The binder covers a patch of single-stranded DNA-binding protein from Gammaproteobacteria made up of an exposed β-strand edge, the adjoining sheet face and a neighbouring helix. Nonpolar side chains fill the middle of this patch, and charged ones line its rim. All structures and outcomes here are computed, and none has been tested experimentally.

Target sequence: MSNDLNRCEFIGRLGADPDLNFTAKGVAVARFSLAVNKRWKDRGSGVQQEDTQWIRIVAFRGLAEVCGQYLSRGSRIFIAGEMKNRTFQDGERERRVTEIIAQEMLMLDSRGSRSATPDTSSPHRSWGQMHPAYKKD

Starting minibinder, 70 residues: DPRYRAYEAELSNGERLLAFTRSPPERVARILRRYLRPYDADVVDARAEVLRVRDLATGTETDVRRNLDQ

Predicted structure:
């Protein structure tokens, strides 16, 4: 049971293909950034304005493998997850990074996605084997 | 948290979209219906309606058309 709420939701497009890696213990980790655009017309001039926010996404385990298998640069997705602020030392400097730990992913643009047929080059790229409903027991 | 499900959403324009979520199909449809219409898309006038959401493991389809709520 969670004591407090930590949930973020974003819709955006990937800036590059996900970076899929595996930890020493074999846990899949996918990293990518979403470009989240906002557009409006300036009330005075009528000229269209645009702002883009880059959101760092990290996914683990089965969701990471799904992201690596089905997502590519330009894919438009919905992501829900938990915000994590991390600090680490980079030489004498302390650096801070904000990441979203993905919990849910919905594809919103089928043209930006990979085929539904899984690629077998990754140990966990079969979506039938990654999805719990196909792995009964 | 035990179960991500894979769903396929069928749209009125023939597109099929994949979702990987713990949410029920009704919430999948609600998200798609709310956010599928990107303001930066090349599609000018047509807005696809979400018709059905199918659980890819069981084959179960949920009819999510809004007109069925009358």
């Amino acid at each position: 049971m969670s004591n407090d709420l930590n949930r973020c939701e974003f819709i955006g497009r990937l800036g590059a293909d996900p970076d899929l890696n595996f930890t020493a213990k074999g846990v899949a980790v996918a990293r990518f950034s979403l470009a989240v655009n906002k557009r409006w017309k300036d009330r005075g001039s009528g000229v269209q304005q645009e702002d883009t926010q880059w959101i760092r996404i990290v996914a683990f385990r089965g969701l990471a493998e799904v992201c690596g298998q089905y997502l590519s640069r330009g894919s438009r997705i919905f992501i829900a997850g938990e915000m994590k602020n991390r600090t680490f030392q980079d030489g004498e400097r302390e650096r801070r990074v904000t990441e979203i730990i993905a919990q849910e992913m919905l594809m919103l643009d089928s043209r930006g996605s990979r085929s539904a047929t899984p690629d077998t080059s990754s140990p966990h790229r079969s979506w039938g084997q990654m999805h719990p409903a196909y792995k009964k027991d | 948290d035990p179960r991500y499900r894979a769903y396929e959403a069928e749209l009125s324009n023939g597109e099929r979209l994949l979702a990987f979520t713990r949410s029920p199909p009704e919430r999948v449809a609600r998200i798609l219906r709310r956010y599928l219409r990107p303001y930066d898309a090349d599609v000018v006038d047509a807005r696809a309606e979400v018709l059905r959401v199918r659980d890819l493991a069981t084959g179960t389809e949920t009819d999510v058309r809004r007109n069925l709520d009358q």

The binder's second strand pairs with the target's strand edge, L18 and F20 forming backbone hydrogen bonds with target M107 and M105. Its first helix lays I31, Y35 and L36 across the sheet face. Each variant is made from the parent, meaning the best design so far, beginning with this one.

## Variant 1

I31A/L36V is predicted to impair binding. In the parent, binder I31 rests on target F78 and L106, and binder L36 on target L108. The variant cannot be placed reliably on the target. Shortening both side chains may leave the helix underpacked, though their effects cannot be separated.

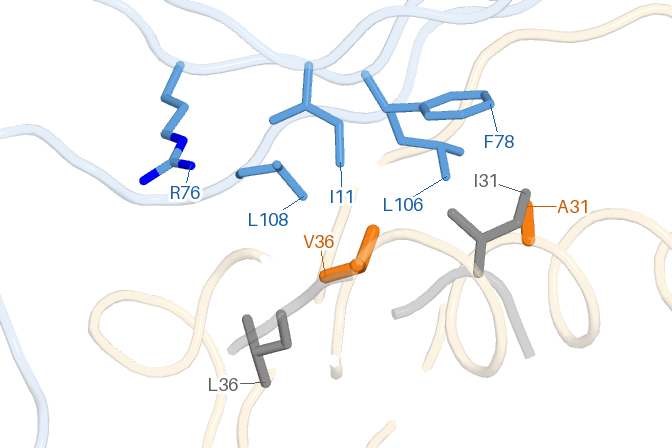
I31A/L36V near target I11, F78, L106 and L108, with old side chains gray, new ones orange and target residues blue. In every panel, a dashed line is a polar contact in that particular model; the text follows the consensus of the predictions, so the two can differ.

## Variant 2

With L18I/F20A/E49G/A57D, the modelled interface deteriorates, and no dependable binding arrangement emerges. The parent's L18 touches target Y70 and M107 and its F20 touches target V66 and M105, while its E49 and A57 have no stable partner. Removal of the phenyl ring is a plausible cause.

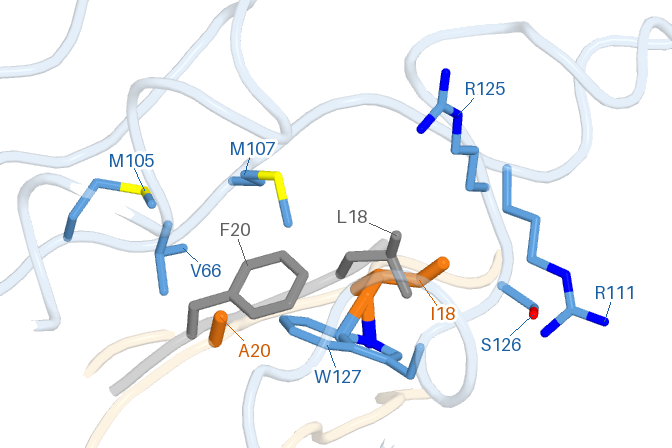
L18I/F20A near target V66, M105 and M107.

## Variant 3

L36M/P38R is predicted to be tolerated, without gain, so the parent stays. Binder positions 36 and 38 give up their contacts with target L108 and R76. The binder shifts, also losing the contact of its L18 with target Y70 and the backbone hydrogen bond from its Y35 to target R76. These interactions appear dispensable here.

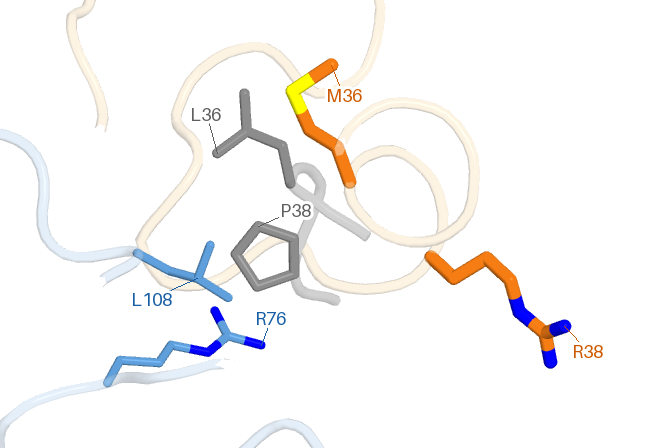
L36M/P38R beside target R76 and L108.

## Variant 4

S23R/D40L is predicted to improve binding and becomes the parent. In a binder loop, D40 only grazes the target, whereas L40 lies against target R76 and L108. Binder position 23 trades a hydrogen bond to target E104 for a place near the like-charged target R7. As the binder shifts, its Y35 gains a hydrogen bond to target E9. The leucine's added packing seems the likelier benefit.

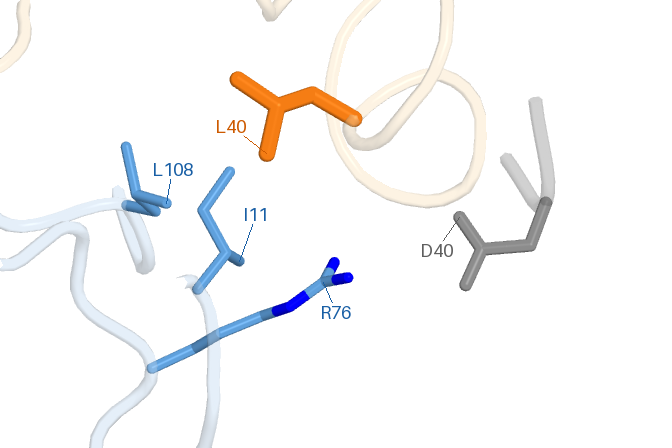
D40L near target I11, R76 and L108, with the old binder overlaid on the new pose.

## Variant 5

D1G/R66N leaves predicted binding about the same and is not kept. Binder D1 forms a salt bridge with target R61, while G1 merely brushes target D137. Binder position 66 stays off the interface. An ion pair at a chain end may be worth little because water competes for both charges.

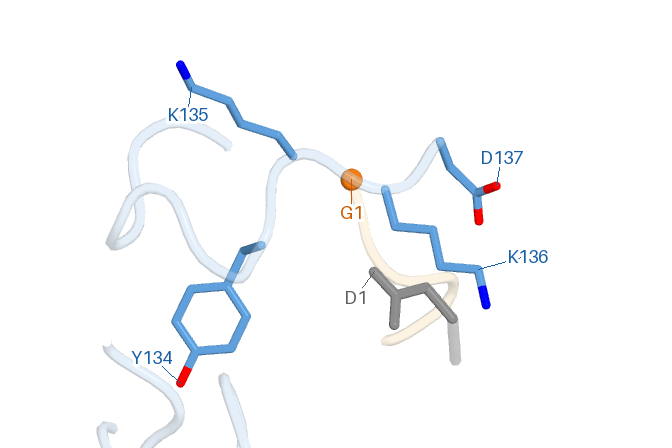
D1G near target Y134 to D137, with the old binder overlaid on the new pose.

## Variant 6

E15S/T21N is predicted to be neutral, and the parent stands. Binder N21 adds a hydrogen bond to target E104, but binder R27 stops packing against that glutamate, so the changes may cancel. Either residue at binder position 15 only skims target S110.

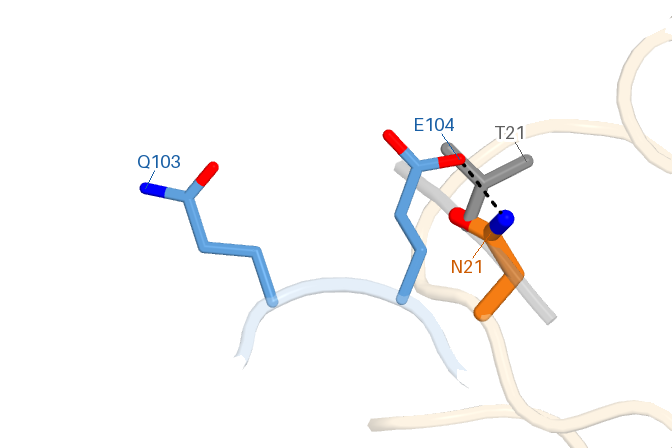
T21N beside target Q103 and E104.

## Variant 7

A6M/E15N/I31Q/L32I is predicted to be tolerated but is not carried forward. Binder positions 31 and 32 largely release target F78 and L106. Meanwhile, in a shifted pose, binder M6 reaches target V66 and Y70, and binder N15 hydrogen-bonds to target S110. Gains along the binder's strands may offset the looser helix.

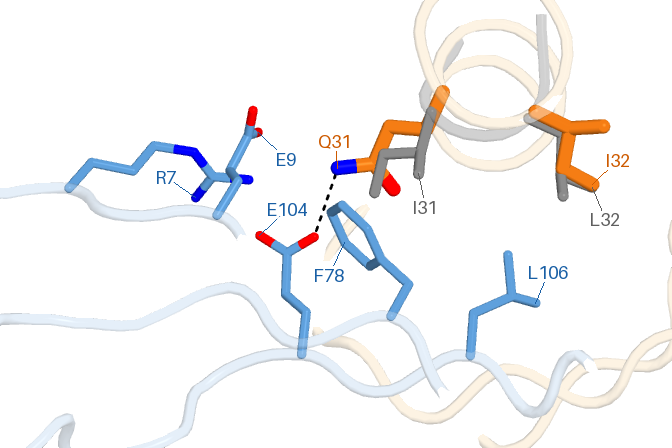
I31Q/L32I near target R7, F78, E104 and L106.

## Variant 8

R16Y/L18E/F20Y/R23H is predicted to be severely damaging. The parent's L18 and F20 pair with the target strand and cover target M107, with F20 also on target V66 and M105. The variant has no reliable placement. Adding a charge and a hydroxyl to this nonpolar area may be costly, but four substitutions obscure the cause.

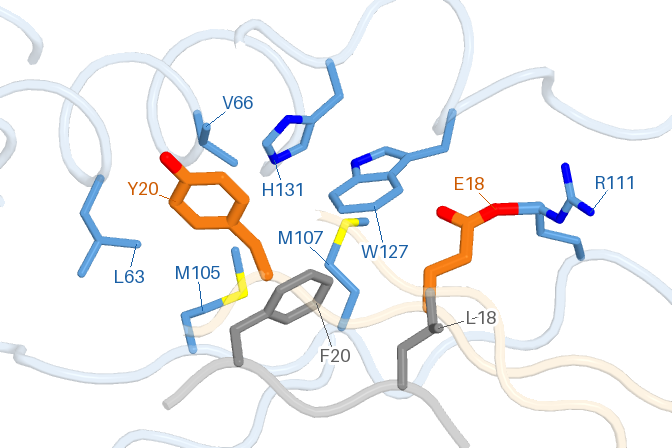
L18E/F20Y near target L63, V66, M105 and M107.

## Variant 9

The L18I/D42E variant is predicted to bind more weakly. Binder I18 keeps leucine's backbone hydrogen bond and packing with target M107. The salt bridge from binder D42 to target R76, however, is absent with E42, and the binder shifts. That loss could explain the result, although an effect of isoleucine's branching is not excluded.

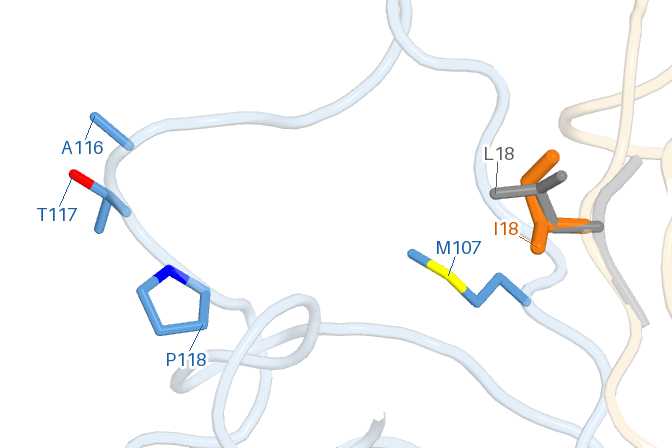
L18I near target M107 and A116 to P118.

## Variant 10

With L18K/L56N, predicted binding is essentially unchanged, and the parent remains. Binder K18 preserves the backbone bond to target M107 and lies against both M107 and target Y70, suggesting that lysine's long hydrocarbon stem can stand in for leucine. Binder position 56 loses only a glancing contact with target P118.

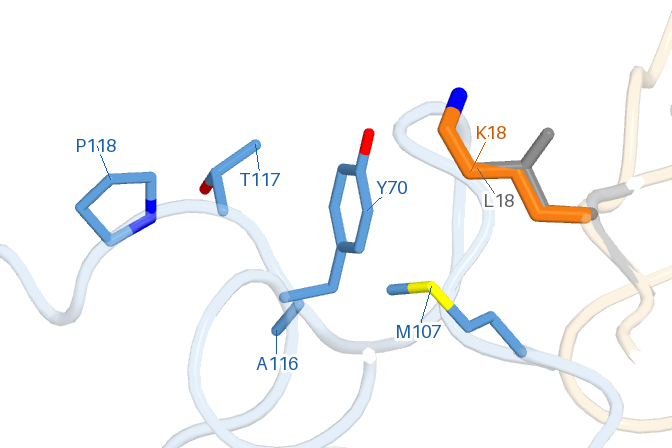
L18K beside target Y70 and M107.

## Variant 11

The modelled interface improves with Y35L/V43T, which becomes the parent. Binder L35 retains tyrosine's packing on target I11 and F78 but drops its hydrogen bond to target E9. The binder shifts, and its R34 forms a salt bridge with that glutamate instead. Binder position 43 remains marginal. A compact hydrophobe may let the helix settle better on the sheet.

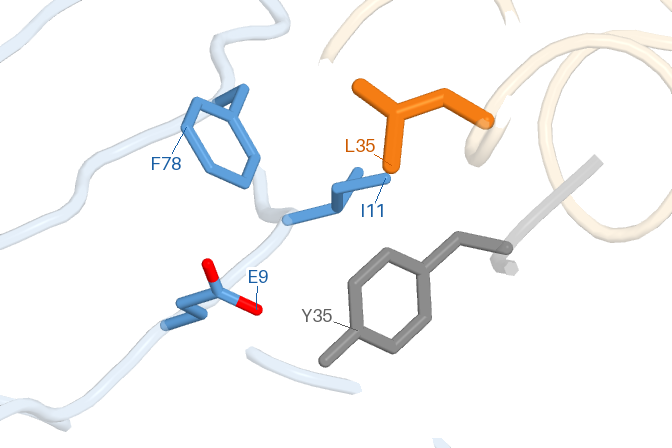
Y35L beside target E9, I11 and F78.

## Variant 12

E8R/L56P is predicted to impair binding greatly. Neither binder position contacts the target steadily in the parent, and the variant yields no trustworthy complex, so contacts do not explain the result. Proline or the charge reversal might disturb the binder's own fold.

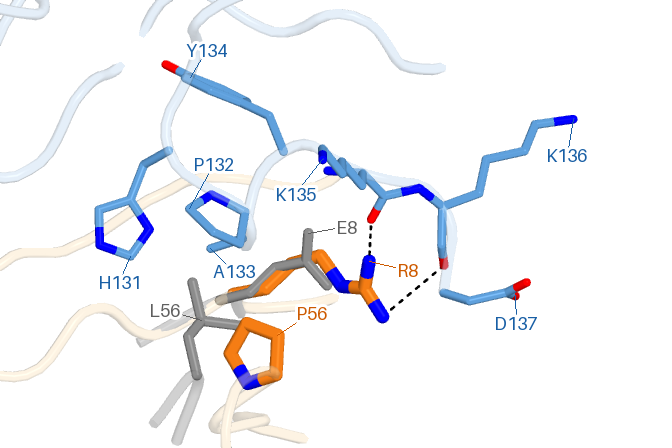
E8R/L56P with target residues H131 to D137.

## Variant 13

The F20L/A57I variant is predicted to bind far more weakly. The parent's F20 nestles among target V66, M105, M107 and W127, while its A57 is off the interface. The variant's position on the target is uncertain. Leucine is also nonpolar, so the ring's size and shape may matter, though A57I could contribute.

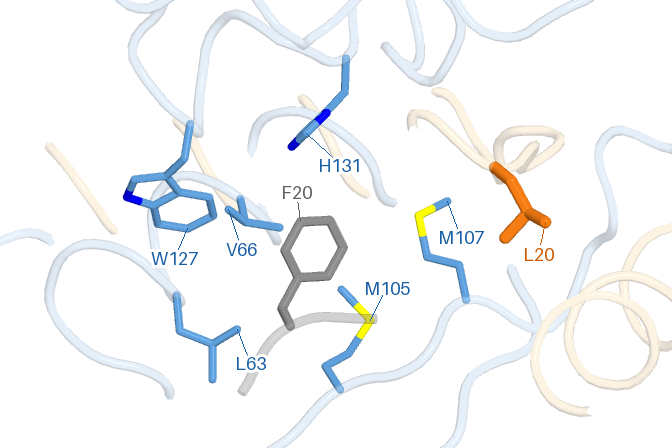
F20L near target V66, M105, M107 and W127, with the variant overlaid on the earlier design's pose.

## Variant 14

Y4P/R27H is predicted to be advantageous, and both substitutions carry forward. Binder Y4 contacts target L63 and Q103, whereas P4 sits against G62 and L63 of the target helix. Binder H27 replaces arginine's salt bridge to target E104 with a hydrogen bond and removes a positive charge near target R7, although binder R23 again approaches that arginine. Either a snugger loop or reduced repulsion at position 27 could help.

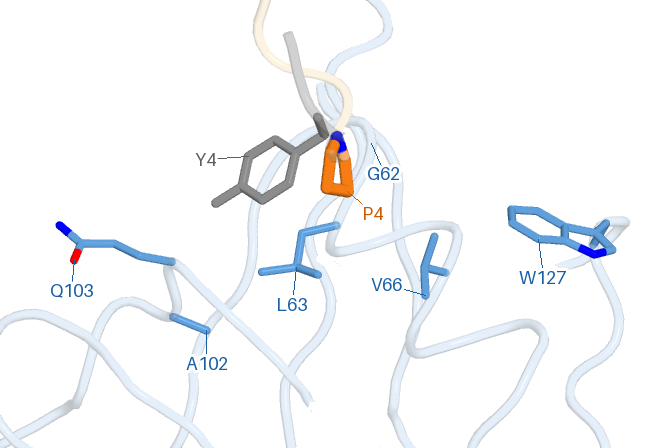
Y4P near target G62, L63 and Q103.

## Variant 15

With L35R/L40Q, the modelled interface deteriorates sharply. Binder R35 gains a salt bridge with target E9 but abandons target I11 and F78, and binder Q40 loses leucine's hold on target L108. The binder shifts, and its F20 leaves target M107. The new ion pair apparently cannot repay the lost nonpolar packing.

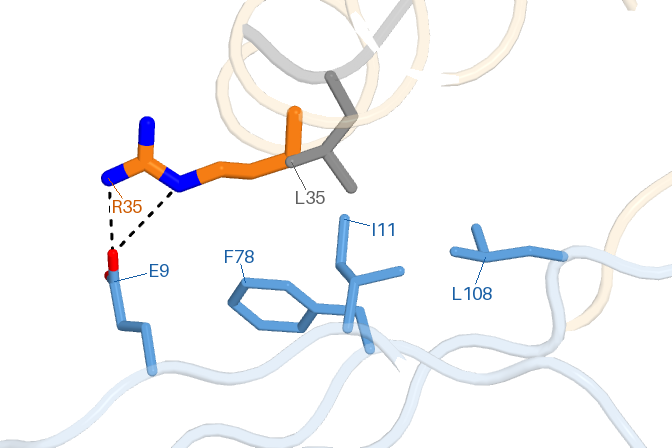
L35R near target E9, I11, F78 and L108.

## Variant 16

F20Y/I31Y/L32K/R54E is predicted to be highly damaging. Binder Y20 hydrogen-bonds to the backbone of target L63 but no longer packs against target Y70, M105 or M107. Binder Y31 bonds to target R7 and E104, while binder positions 19, 31 and 32 all lose their packing on target L106. Binder position 54 stays clear of the target. The new hydroxyls may find partners at the expense of the hydrophobic fit.

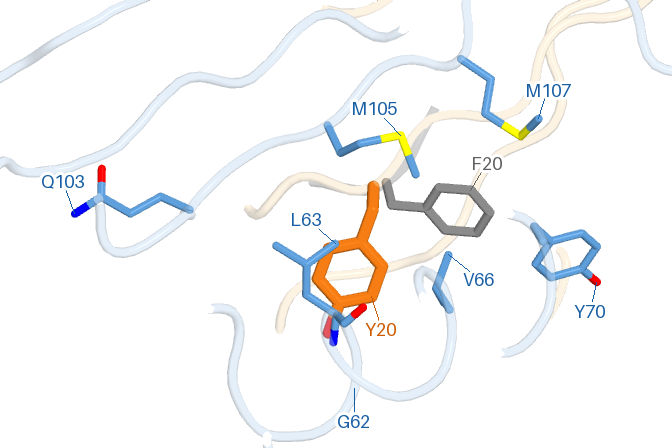
F20Y among target L63, V66, Y70, M105 and M107.

## Variant 17

Much weaker binding is predicted for P2Q/L17I/A19N/T21S. Binder position 2 lets go of target R61, position 17 leaves target L108 and S110, and position 21 loses its hydrogen bond and most of its contact with target E104. Binder N19 still touches target L106, but brings a polar amide to a nonpolar partner. Several losses probably add up.

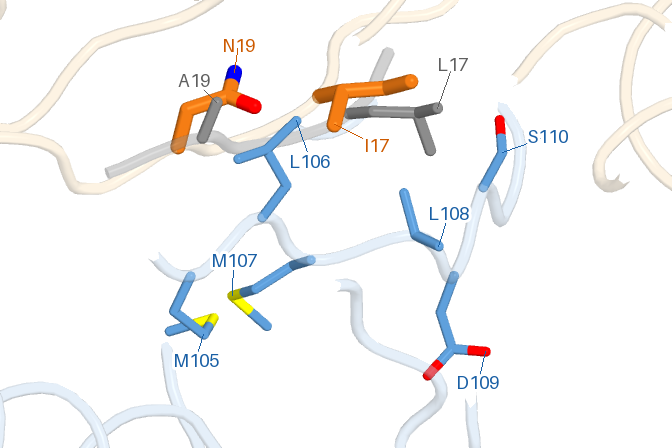
L17I/A19N along target M105 to S110.

## Variant 18

The E15T/A19Y/L36I/N67V variant is predicted to bind more tightly and is kept. Binder A19 touches only target L106, while Y19 also packs against and hydrogen-bonds to target E104. Target L106 gains binder L17 and loses binder I31. Binder T15 gives up a hydrogen bond to target S110, and binder positions 36 and 67 make no lasting contact. Tyrosine's longer reach is the likeliest benefit, though it is not tested alone.

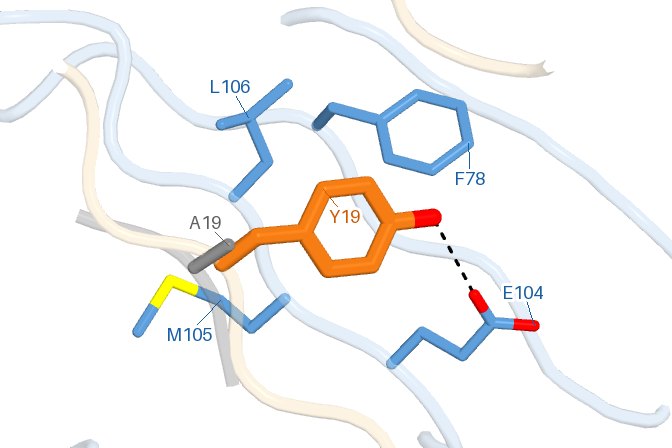
A19Y near target F78, E104, M105 and L106.

## The resulting design

Variant 18 is the best overall and is predicted to bind far more tightly than the starting design, with a confidently modelled interface. It carries Y4P/E15T/A19Y/S23R/R27H/Y35L/L36I/D40L/V43T/N67V.

Final sequence: DPRPRAYEAELSNGTRLLYFTRRPPEHVARILRRLIRPYLADTVDARAEVLRVRDLATGTETDVRRVLDQ

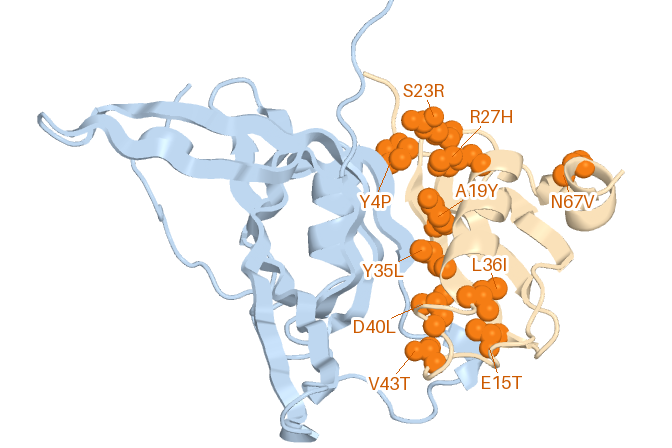
The whole final complex, with the target pale blue, the binder pale orange and side chains that differ from the start as orange spheres.

## What this target wants

The predictions favor a binder strand whose positions 18 and 20 pair with the backbone of target M107 and M105. Side-chain preferences are inferences, since every variant combines substitutions. Phenylalanine is favored at binder position 20, between the target's helix and strand: every variant with alanine, leucine or tyrosine there fares worse. Binder position 18 accepts leucine or lysine, and tyrosine at 19 suits the boundary between target L106 and E104.

Around this strand, the predictions favor nonpolar cover: binder L17 and L32 on target L106, binder I31 and L35 over the target's F78 and I11 patch, binder L40 on target L108, and binder P4 against the target helix. Polar groups fit at the rim, where binder T21 and H27 meet target E104, binder R34 meets target E9, and binder T43 meets target R76.

The models argue against shrinking the helix's nonpolar side chains, against loosening their packing without gains elsewhere, and above all against trading central hydrophobic contacts for extra hydrogen bonds or salt bridges. Substitutions that could strain the binder's fold also deserve caution, even away from the interface.